A nanobody against a HigA family antidote protein

The surface this nanobody covers is mostly helical, with short loops at its edges. Aromatic and leucine side chains form a greasy patch, bordered by charged and polar ones. It belongs to the target, a bacterial addiction module antidote protein of the HigA family. Every structure and binding effect described here is computed, not measured.

Target sequence: MAPVSHPGRLLKRELAARKLSANRLALDIGVPSGRITDILNGRRSITADTAVRLGRYFGNAPQFWLDLQSQYDIAVIERDKGAEIDRQVRPADAA

Starting binder: EVQLVESGGGLVQAGGSLRLSCVASGITSRLDTLAWYRQPPGNERDWVATIAKKNSLYADSVKGRFTVSRDNAKNTLYLQMNSLEPEDTATYYCWDWYNNIWGQGTLVTVSS

Backbone model:
């Protein structure tokens, strides 16, 4: 069974590698510390606002963070509801 | 199930360049996020770079010198390493974030 990893796990590894606390990151990107801790613990999604802030802070494209989030969201739905969705959805005409 | 095989390691002089490959086989439909890690001799495995679809994040120690890229037609992840230093000596591993699968590693030795 493939593991489904929240993007907060990658962010947690990045913070650890830089020896940064969640509170320091939150301060540096101008958000409440609860937003960051909830993301790190898998309770909150990375929104576009957070992705842009993380991109400015880490110097990469905001899309990096959103791609992780979208991959996770899809994986969870496929794991949890994929068979149900397969039964309910009629595919469009073959391309 | 996905399997990852690294190649391209070897001996190179400081200042040189090397390109590593990681070829994915098996069920590859969910290889959107892949990473490189390295393990220097006698040390723990360190993160090097991650590519999520087409966007990347790099460790500070390699930023500007290393470039991660992918060729989706070949299911291959690359690591271009330029301006190599002896401190880059390590066994390099690729890692599939989604499936939590590691390759076997390829050794890079940078001589002074």
């Amino acid at each position: 069974m493939a593991p489904v990893s929240h993007p907060g796990r990658l962010l947690k590894r990045e913070l650890a590698a830089r020896k940064l606390s969640a509170n320091r990151l939150a301060l540096d990107i101008g958000v409440p510390s609860g937003r960051i801790t909830d993301i790190l613990n898998g309770r909150r999604s990375i929104t576009a606002d957070t992705a842009v802030r993380l991109g400015r802070y880490f110097g990469n494209a905001p899309q990096f963070w959103l791609d992780l989030q979208s991959q996770y969201d899809i994986a969870v739905i496929e794991r949890d509801k994929g068979a149900e969705i397969d039964r309910q959805v009629r595919p469009a005409d073959a391309a | 199930e996905v399997q990852l095989v690294e190649s391209g390691g070897g001996l190179v002089q400081a200042g040189g360049s090397l390109r590593l490959s990681c070829v994915a086989s098996g069920i590859t439909s969910r290889l959107d996020t892949l990473a490189w890690y390295r393990q220097p001799p006698g040390n723990e495995r360190d993160w090097v770079a991650t590519i999520a679809k087409k966007n990347s994040l790099y460790a500070d120690s390699v930023k500007g010198r290393f470039t991660v890229s992918r060729d989706n037609a070949k299911n291959t992840l690359y690591l271009q390493m330029n301006s190599l230093e002896p401190e880059d000596t390590a066994t390099y591993y690729c890692w599939d974030w989604y499936n939590n699968i590691w390759g076997q590693g390829t050794l890079v030795t940078v001589s002074s």

Numbering runs sequentially along each chain, with no antibody scheme. At the start, the binder's second recognition loop, CDR2, lies over the target's Phe64, while CDR1 and CDR3 reach the target's Leu68 and Gln71. Each round changes the running best and is compared with it.

Round 1. What do T50S, W95R and W97D do to affinity for the target?

Prediction: they lower it. The binder's Thr50 rests on the target's Phe64, and Trp97 covers the target's Ser5, Leu68 and Gln71. The variant has no reliable pose, but it gives up nonpolar surface at both positions, and its Arg95 may be repelled by the target's Arg13. The start remains the running best.

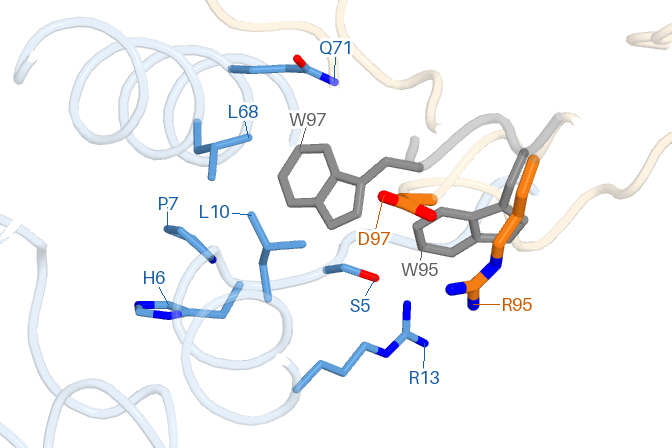
W97D and W95R, laid onto the earlier pose near the target's Leu10, Arg13 and Leu68, with old side chains gray, new ones orange and target residues blue. These views use one predicted model apiece and draw its polar contacts as dashes; the discussion ignores those that don't recur across predictions.

Round 2. Do N55D, W97E, Y98I and N100E help, hurt or make no difference?

Prediction: they hurt badly, and the complex cannot be placed with confidence. Acids replace the binder's Asn55, beside the target's Ala61 and Phe64, and Trp97, beside the target's Leu68. Taking charges out of water against such neighbours is probably costly.

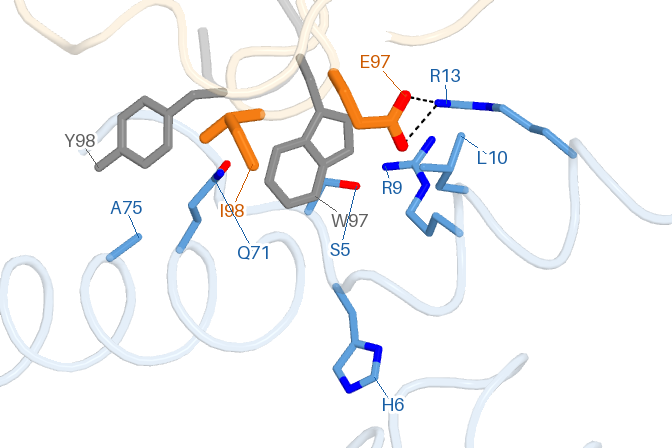
W97E and Y98I near the target's Ser5, Arg9, Gln71 and Ala75.

Round 3. With R30K, N55Q and Y58M, does the binder become less sticky?

Prediction: yes, less sticky. The binder's Arg30 forms a salt bridge with the target's Glu78, and lysine keeps the charge but alters its reach. Glutamine lengthens the side chain beside the target's Phe64. With the new pose uncertain, the cause stays open.

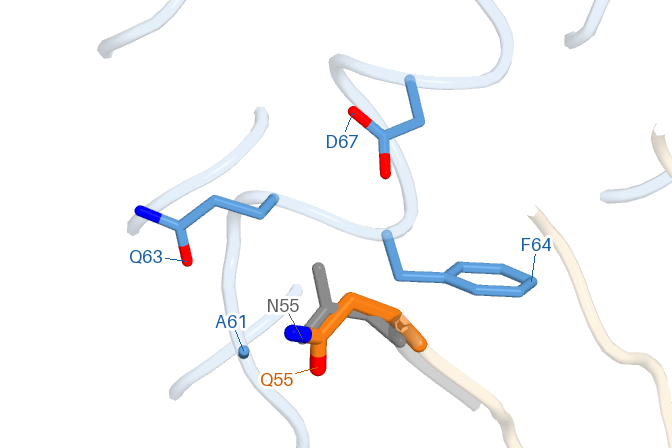
N55Q beside the target's Ala61, Gln63 and Phe64.

Round 4. Gain, loss or no change from T50D, A52R, K53N and S56R?

Prediction: a large loss. The binder's Thr50 and Ala52 both sit on the target's Phe64, and Ala52 also meets the target's Leu68. No dependable pose emerges, but charged groups seem poor partners for this greasy patch.

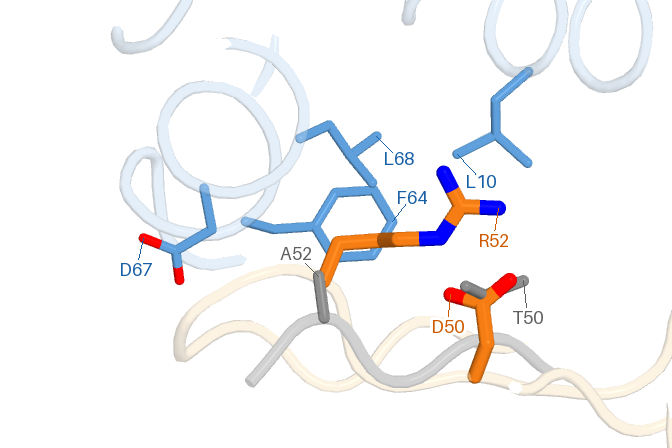
A52R and T50D, laid onto the earlier pose by the target's Phe64 and Leu68.

Round 5. What happens to affinity with D32I, K53S, N55G and L57V?

Prediction: it falls sharply, leaving no trustworthy pose. The binder's Leu57 nestles among the target's Glu14, Asn60, Phe64 and Trp65, and valine may be too short to fill that space. Positions 53 and 55 shrink too, so CDR2 probably covers less of the target.

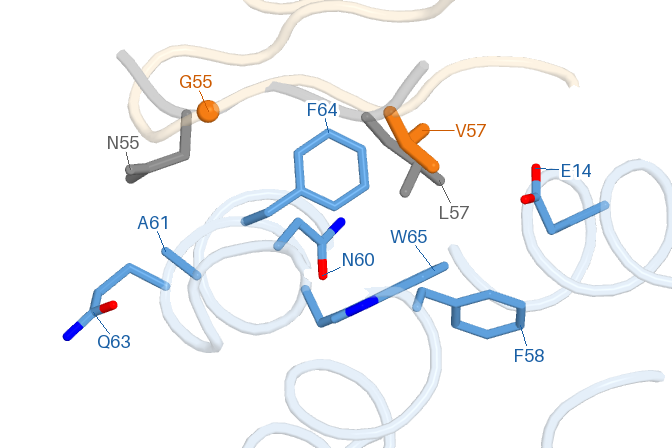
L57V and N55G near the target's Glu14, Phe64 and Trp65.

Round 6. How would you rate D32L, T50Y, L57Y and W97Y?

Prediction: very harmful. Tyrosines now replace binder residues that touch the target's Phe64, Trp65 and Leu68. Crowding or a buried hydroxyl could be responsible, but without a settled pose we cannot say which change is at fault.

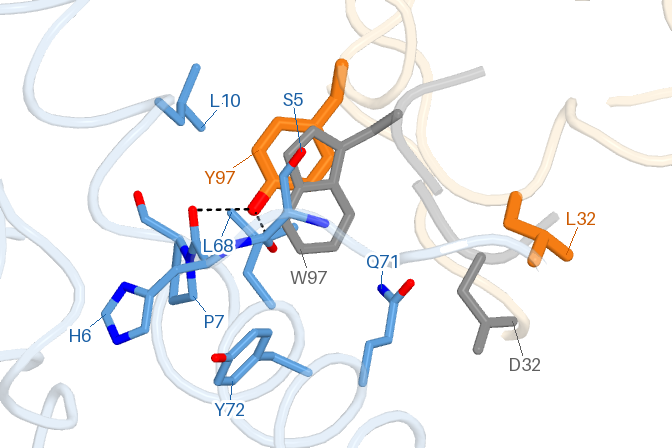
W97Y and D32L near the target's Leu10, Leu68 and Gln71.

Round 7. Do D32G and N55S loosen the binder's grip?

Prediction: yes, it loosens. The binder's Asp32 leans on the target's Gln71, and Asn55 on the target's Ala61 and Phe64. Both replacements are smaller and may leave gaps, though the variant's placement is unresolved.

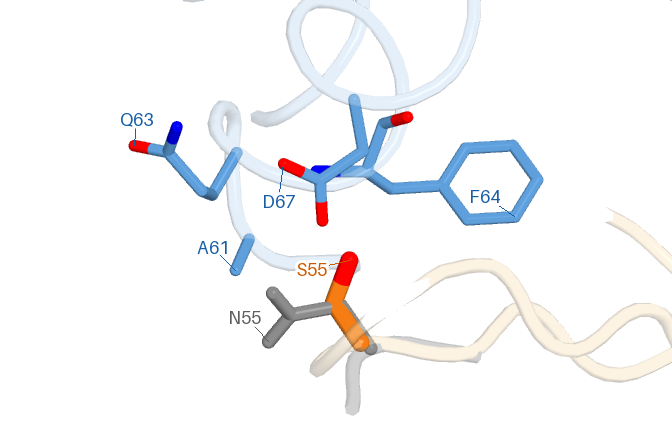
N55S by the target's Ala61 and Phe64.

Round 8. Is there a gain or a loss from L57E and Y98W?

Prediction: a heavy loss, with no convincing pose. Glutamate at binder position 57 would face the target's aromatic rings and its like-charged Glu14, a plausible penalty. Tryptophan also adds bulk where the binder's Tyr98 touches the target's Ala2 and Ala75.

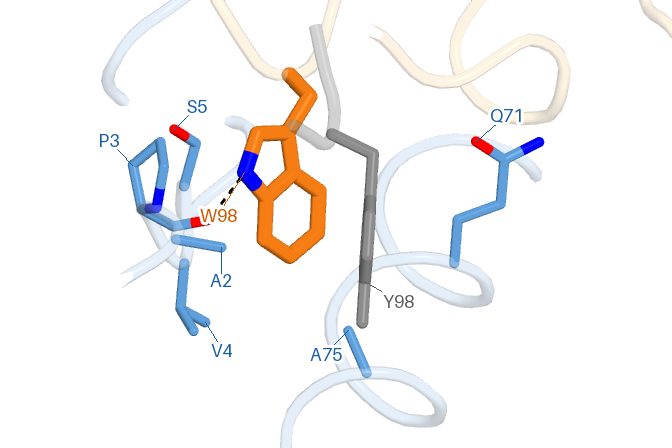
Y98W near the target's Ala2, Pro3 and Ala75.

Round 9. Which way do T33S, N55E, Y58W and Y98A move affinity?

Prediction: down. The binder's Thr33 touches the target's Leu68 and hydrogen-bonds to its Gln71. Serine keeps the hydroxyl but drops a methyl, alanine removes the Tyr98 ring, and an acid again arrives at position 55. Any could matter, as the pose is uncertain. The start is still the running best.

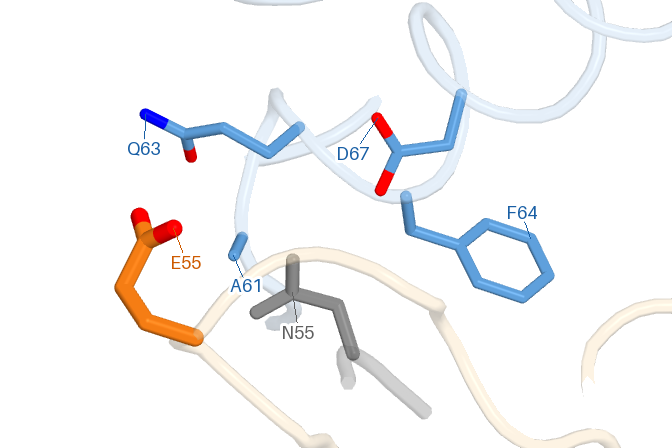
N55E, laid onto the earlier pose beside the target's Ala61, Gln63 and Phe64.

Round 10. Are A52V and N55H helpful, harmful or neutral?

Prediction: helpful. The binder's Val52 keeps alanine's contacts with the target's Phe64 and Leu68 and also reaches Asp67. The binder's His55 keeps the target's Ala61 and Phe64 and adds Gln63. Modest, uncharged growth seems to fill space along this helix, though the two changes cannot be credited separately. Both enter the running best.

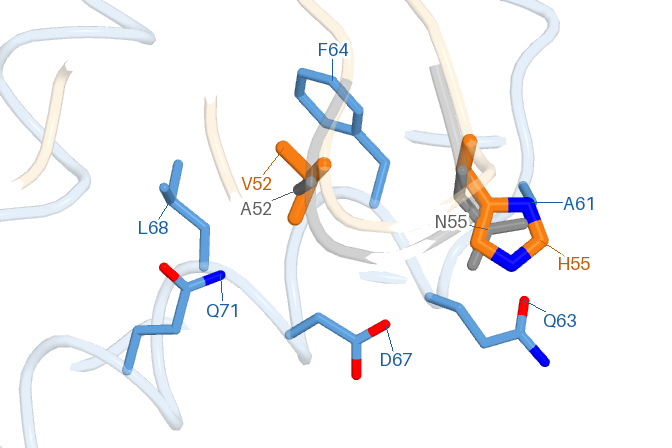
N55H and A52V against the target's Gln63, Phe64, Asp67 and Leu68.

Round 11. Is the binder less sticky with K53R, W97F and Y98N?

Prediction: no, it becomes stickier. The binder's Trp97 lies on the target's Ser5, Leu68, Gln71 and Tyr72, whereas the smaller Phe97 exchanges the last two for Arg9 and Leu10. The binder's Asn98 trades tyrosine's contact with the target's Ala75 for a hydrogen bond to Gln71. Its Arg53 stays on the target's Asp67.

Elsewhere, the backbone of the binder's Tyr58 gains a hydrogen bond to the target's Arg18, while the binder's Arg30 loses its salt bridge. The nanobody may be settling toward the target's first helix. All three changes are carried forward.

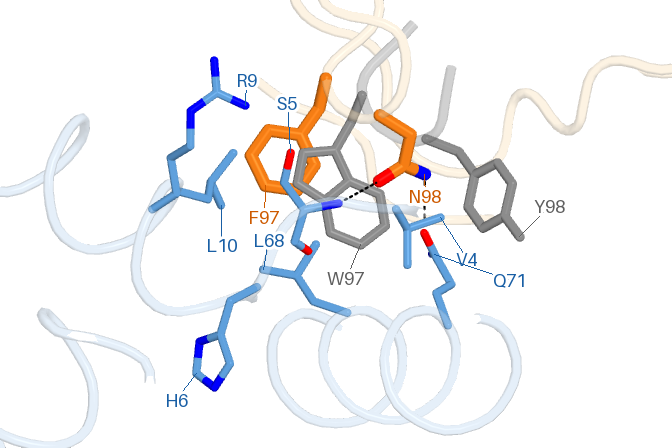
W97F and Y98N near the target's Arg9, Leu10, Leu68 and Gln71.

Round 12. Gain, loss or no change from D32S, R53Y, L57F and N99A?

Prediction: a large loss, and the pose becomes unreliable. The binder's Leu57 now touches the target's Phe58 as well as its earlier partners. Phenylalanine is just as greasy, but its rigid ring may not fit. The other changes, including removal of a positive charge beside the target's Asp67, cloud that inference.

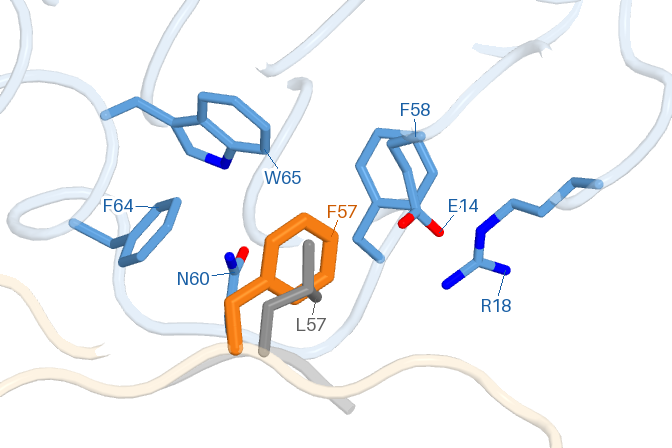
L57F among the target's Phe58, Phe64 and Trp65.

Round 13. What do S29F, F97W and N98R do to affinity?

Prediction: they lower it. The binder's Trp97 returns to the target's Gln71 and Tyr72, abandoning Arg9 and Leu10. The binder's Arg98 only grazes the target where asparagine made a hydrogen bond, and its Phe29 finds no steady partner. The bond to the target's Arg18 from the binder's Tyr58 also disappears. This largely reverses round 11, suggesting that the smaller pair at 97 and 98 fits better.

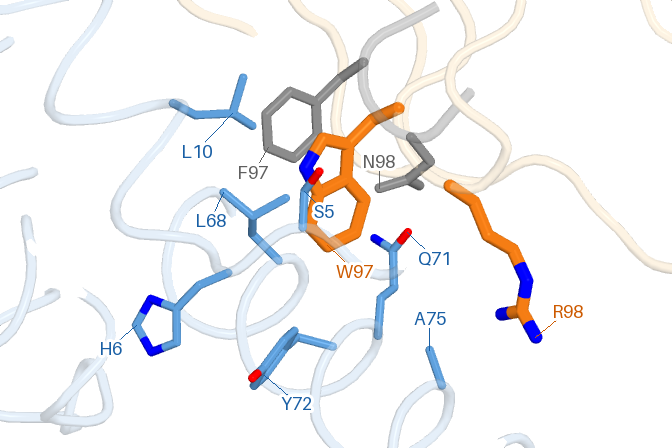
F97W and N98R near the target's Leu68, Gln71, Tyr72 and Ala75.

Round 14. Do T28S, R53I, L57V and N98A help or hurt?

Prediction: they hurt greatly. Alanine cannot make the binder's Asn98 side-chain bond to the target's Gln71, and valine again shortens position 57 beside the target's Trp65. Both are reasonable suspects, but there is no firm pose to inspect.

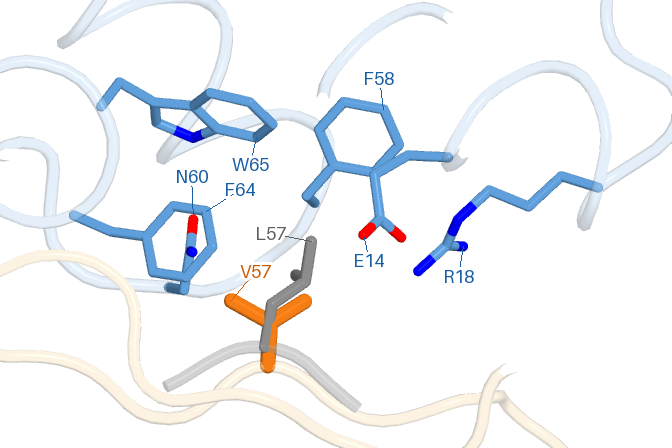
L57V, laid onto the earlier pose by the target's Phe58, Phe64 and Trp65.

Round 15. Does stickiness drop with T28I, D32E, L57I and N100G?

Prediction: yes, it drops. The binder's Glu32 still meets the target's Gln71, and positions 28 and 100 have no steady contact before or after. The binder's Ile57 keeps leucine's other partners but loses the target's Trp65. Isoleucine branches closer to the backbone, so shape may matter even at equal size. The round 11 design remains the running best.

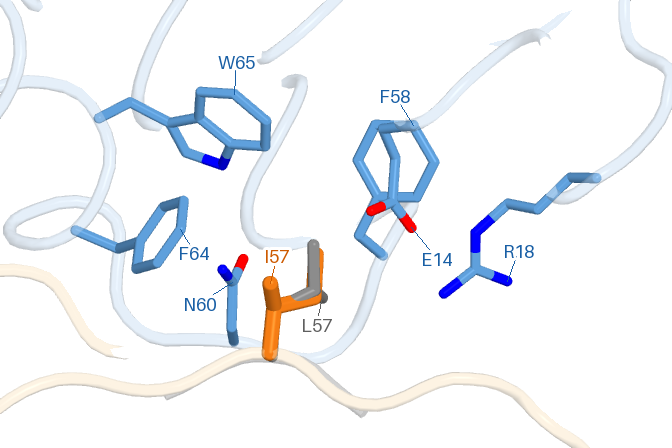
L57I near the target's Glu14, Phe64 and Trp65.

Round 16. Do we gain or lose from D32L, T50Y, S56G and W95M?

Prediction: we gain. The binder's Tyr50 spans the target's Phe64 and Leu10, where threonine reached only Phe64. Its Leu32 keeps the target's Gln71 and adds Val4, and its Gly56 preserves the backbone bond to the target's Asn60. The binder's Met95 barely brushes the target's Arg13, but Phe97 now lies against that arginine and bonds through its backbone to the target's Arg9.

Broader nonpolar coverage probably outweighs the contacts that the binder's Thr33 loses here. D32L and T50Y also appeared in round 6, in different company, so a losing combination does not condemn each member. All four changes join the running best.

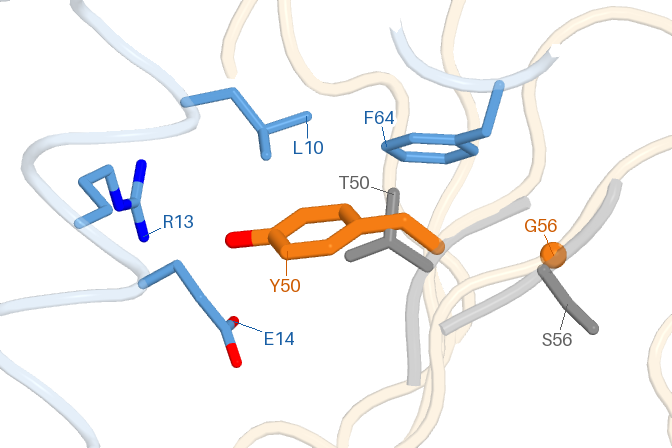
T50Y and S56G, with the target's Leu10, Arg13, Glu14 and Phe64.

Round 17. How does affinity respond to T28G, R53M, N99R and N100D?

Prediction: it rises. The binder's Asn100, by now hydrogen-bonded to the target's Arg9, becomes an aspartate that forms salt bridges with Arg9 and Arg13. Here an acid has positive partners, which may explain the gain. The binder's Met53 still rests on the target's Asp67 but gives up arginine's salt bridge, and its Tyr37 loses a hydrogen bond to the target's Arg13. The binder's Gly28 and Arg99 make little or no contact. All four changes are kept.

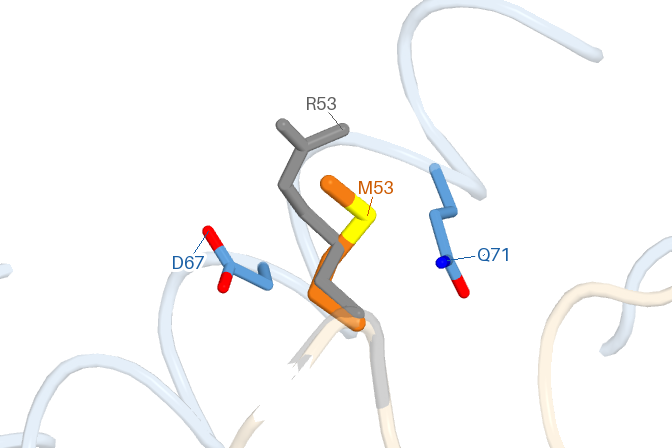
R53M near the target's Asp67 and Gln71.

Round 18. Are T33G, H55F and F97G a help or a hindrance?

Prediction: a severe hindrance, with no credible pose. Glycine removes the binder's Phe97 ring from the target's Arg9, Leu10 and Arg13, probably leaving a hollow. It also removes the Thr33 hydroxyl, which in the running best again bonds to the target's Gln71. The effect of H55F cannot be separated from these.

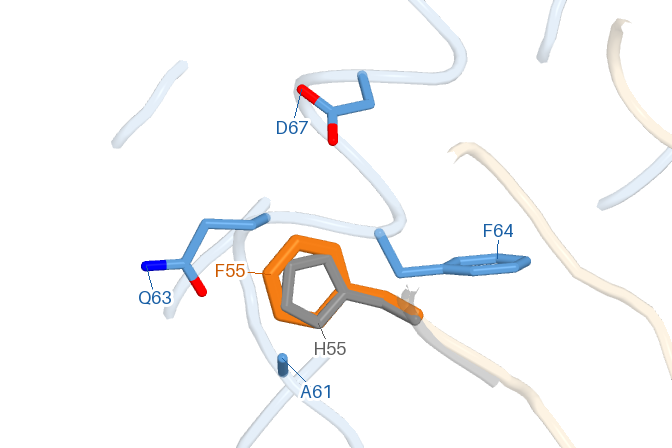
H55F beside the target's Ala61, Gln63 and Phe64.

Round 19. With L32Y, H55N, G56S and Y58F, is the binder less sticky?

Prediction: yes, much less. The binder's Tyr32 loses the target's Val4 and scarcely reaches Gln71, while its Asn55 retains only the target's Phe64. Its Ser56 keeps the bond to the target's Asn60, but Phe58 loses the one to the target's Arg18. That bond came from the backbone, so a shifted fit is likelier than a direct need for the hydroxyl.

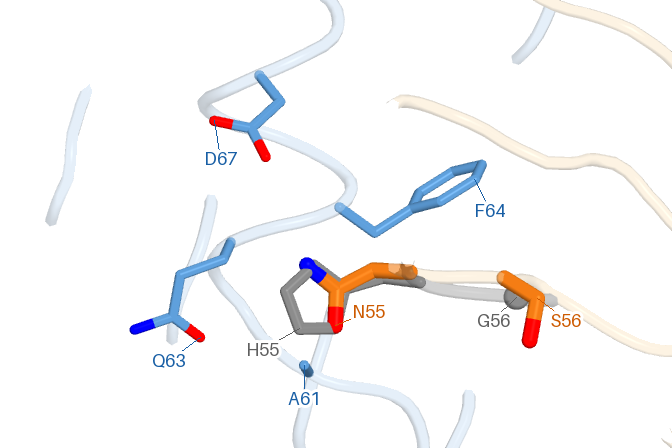
H55N and G56S, with the target's Ala61, Gln63 and Phe64.

The best design overall comes from round 17 and accumulates the changes of rounds 10, 11, 16 and 17. It has a confidently modelled interface and is predicted to bind far better than the start.

Final binder: EVQLVESGGGLVQAGGSLRLSCVASGIGSRLLTLAWYRQPPGNERDWVAYIVMKHGLYADSVKGRFTVSRDNAKNTLYLQMNSLEPEDTATYYCMDFNRDIWGQGTLVTVSS

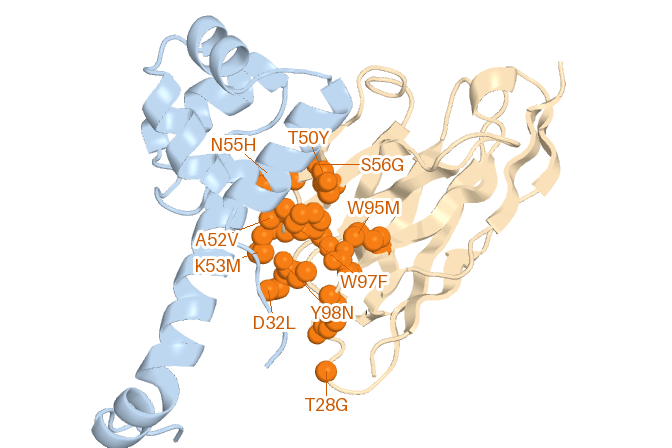
The final complex, with the target pale blue, the binder pale orange and side chains that differ from the start as orange spheres.

So what does this target want? The predictions favor uncharged, well-fitted side chains over its Leu10, Phe64, Trp65 and Leu68. On the binder, that means tyrosine at 50, valine at 52, histidine at 55, phenylalanine at 97 and leucine at 57, where every replacement belonged to a losing variant. Leucine at 32 extends the coverage to the target's Val4.

Around that core, they favor matched polar partners. The binder's Asp100 faces the target's Arg9 and Arg13, and its Asp60 faces Arg18. Its Thr33 bonds to the target's Gln71 and its Asn98, in the final pose, to Ser5, while its backbone at 56 and 58 bonds to the target's Asn60 and Arg18.

The predictions argue against charges at binder positions 50, 52, 55, 57 and 97, against stripping away the ring at 97, and against reshaping Leu57. Since the changes always came in groups, these preferences are inferences about combinations.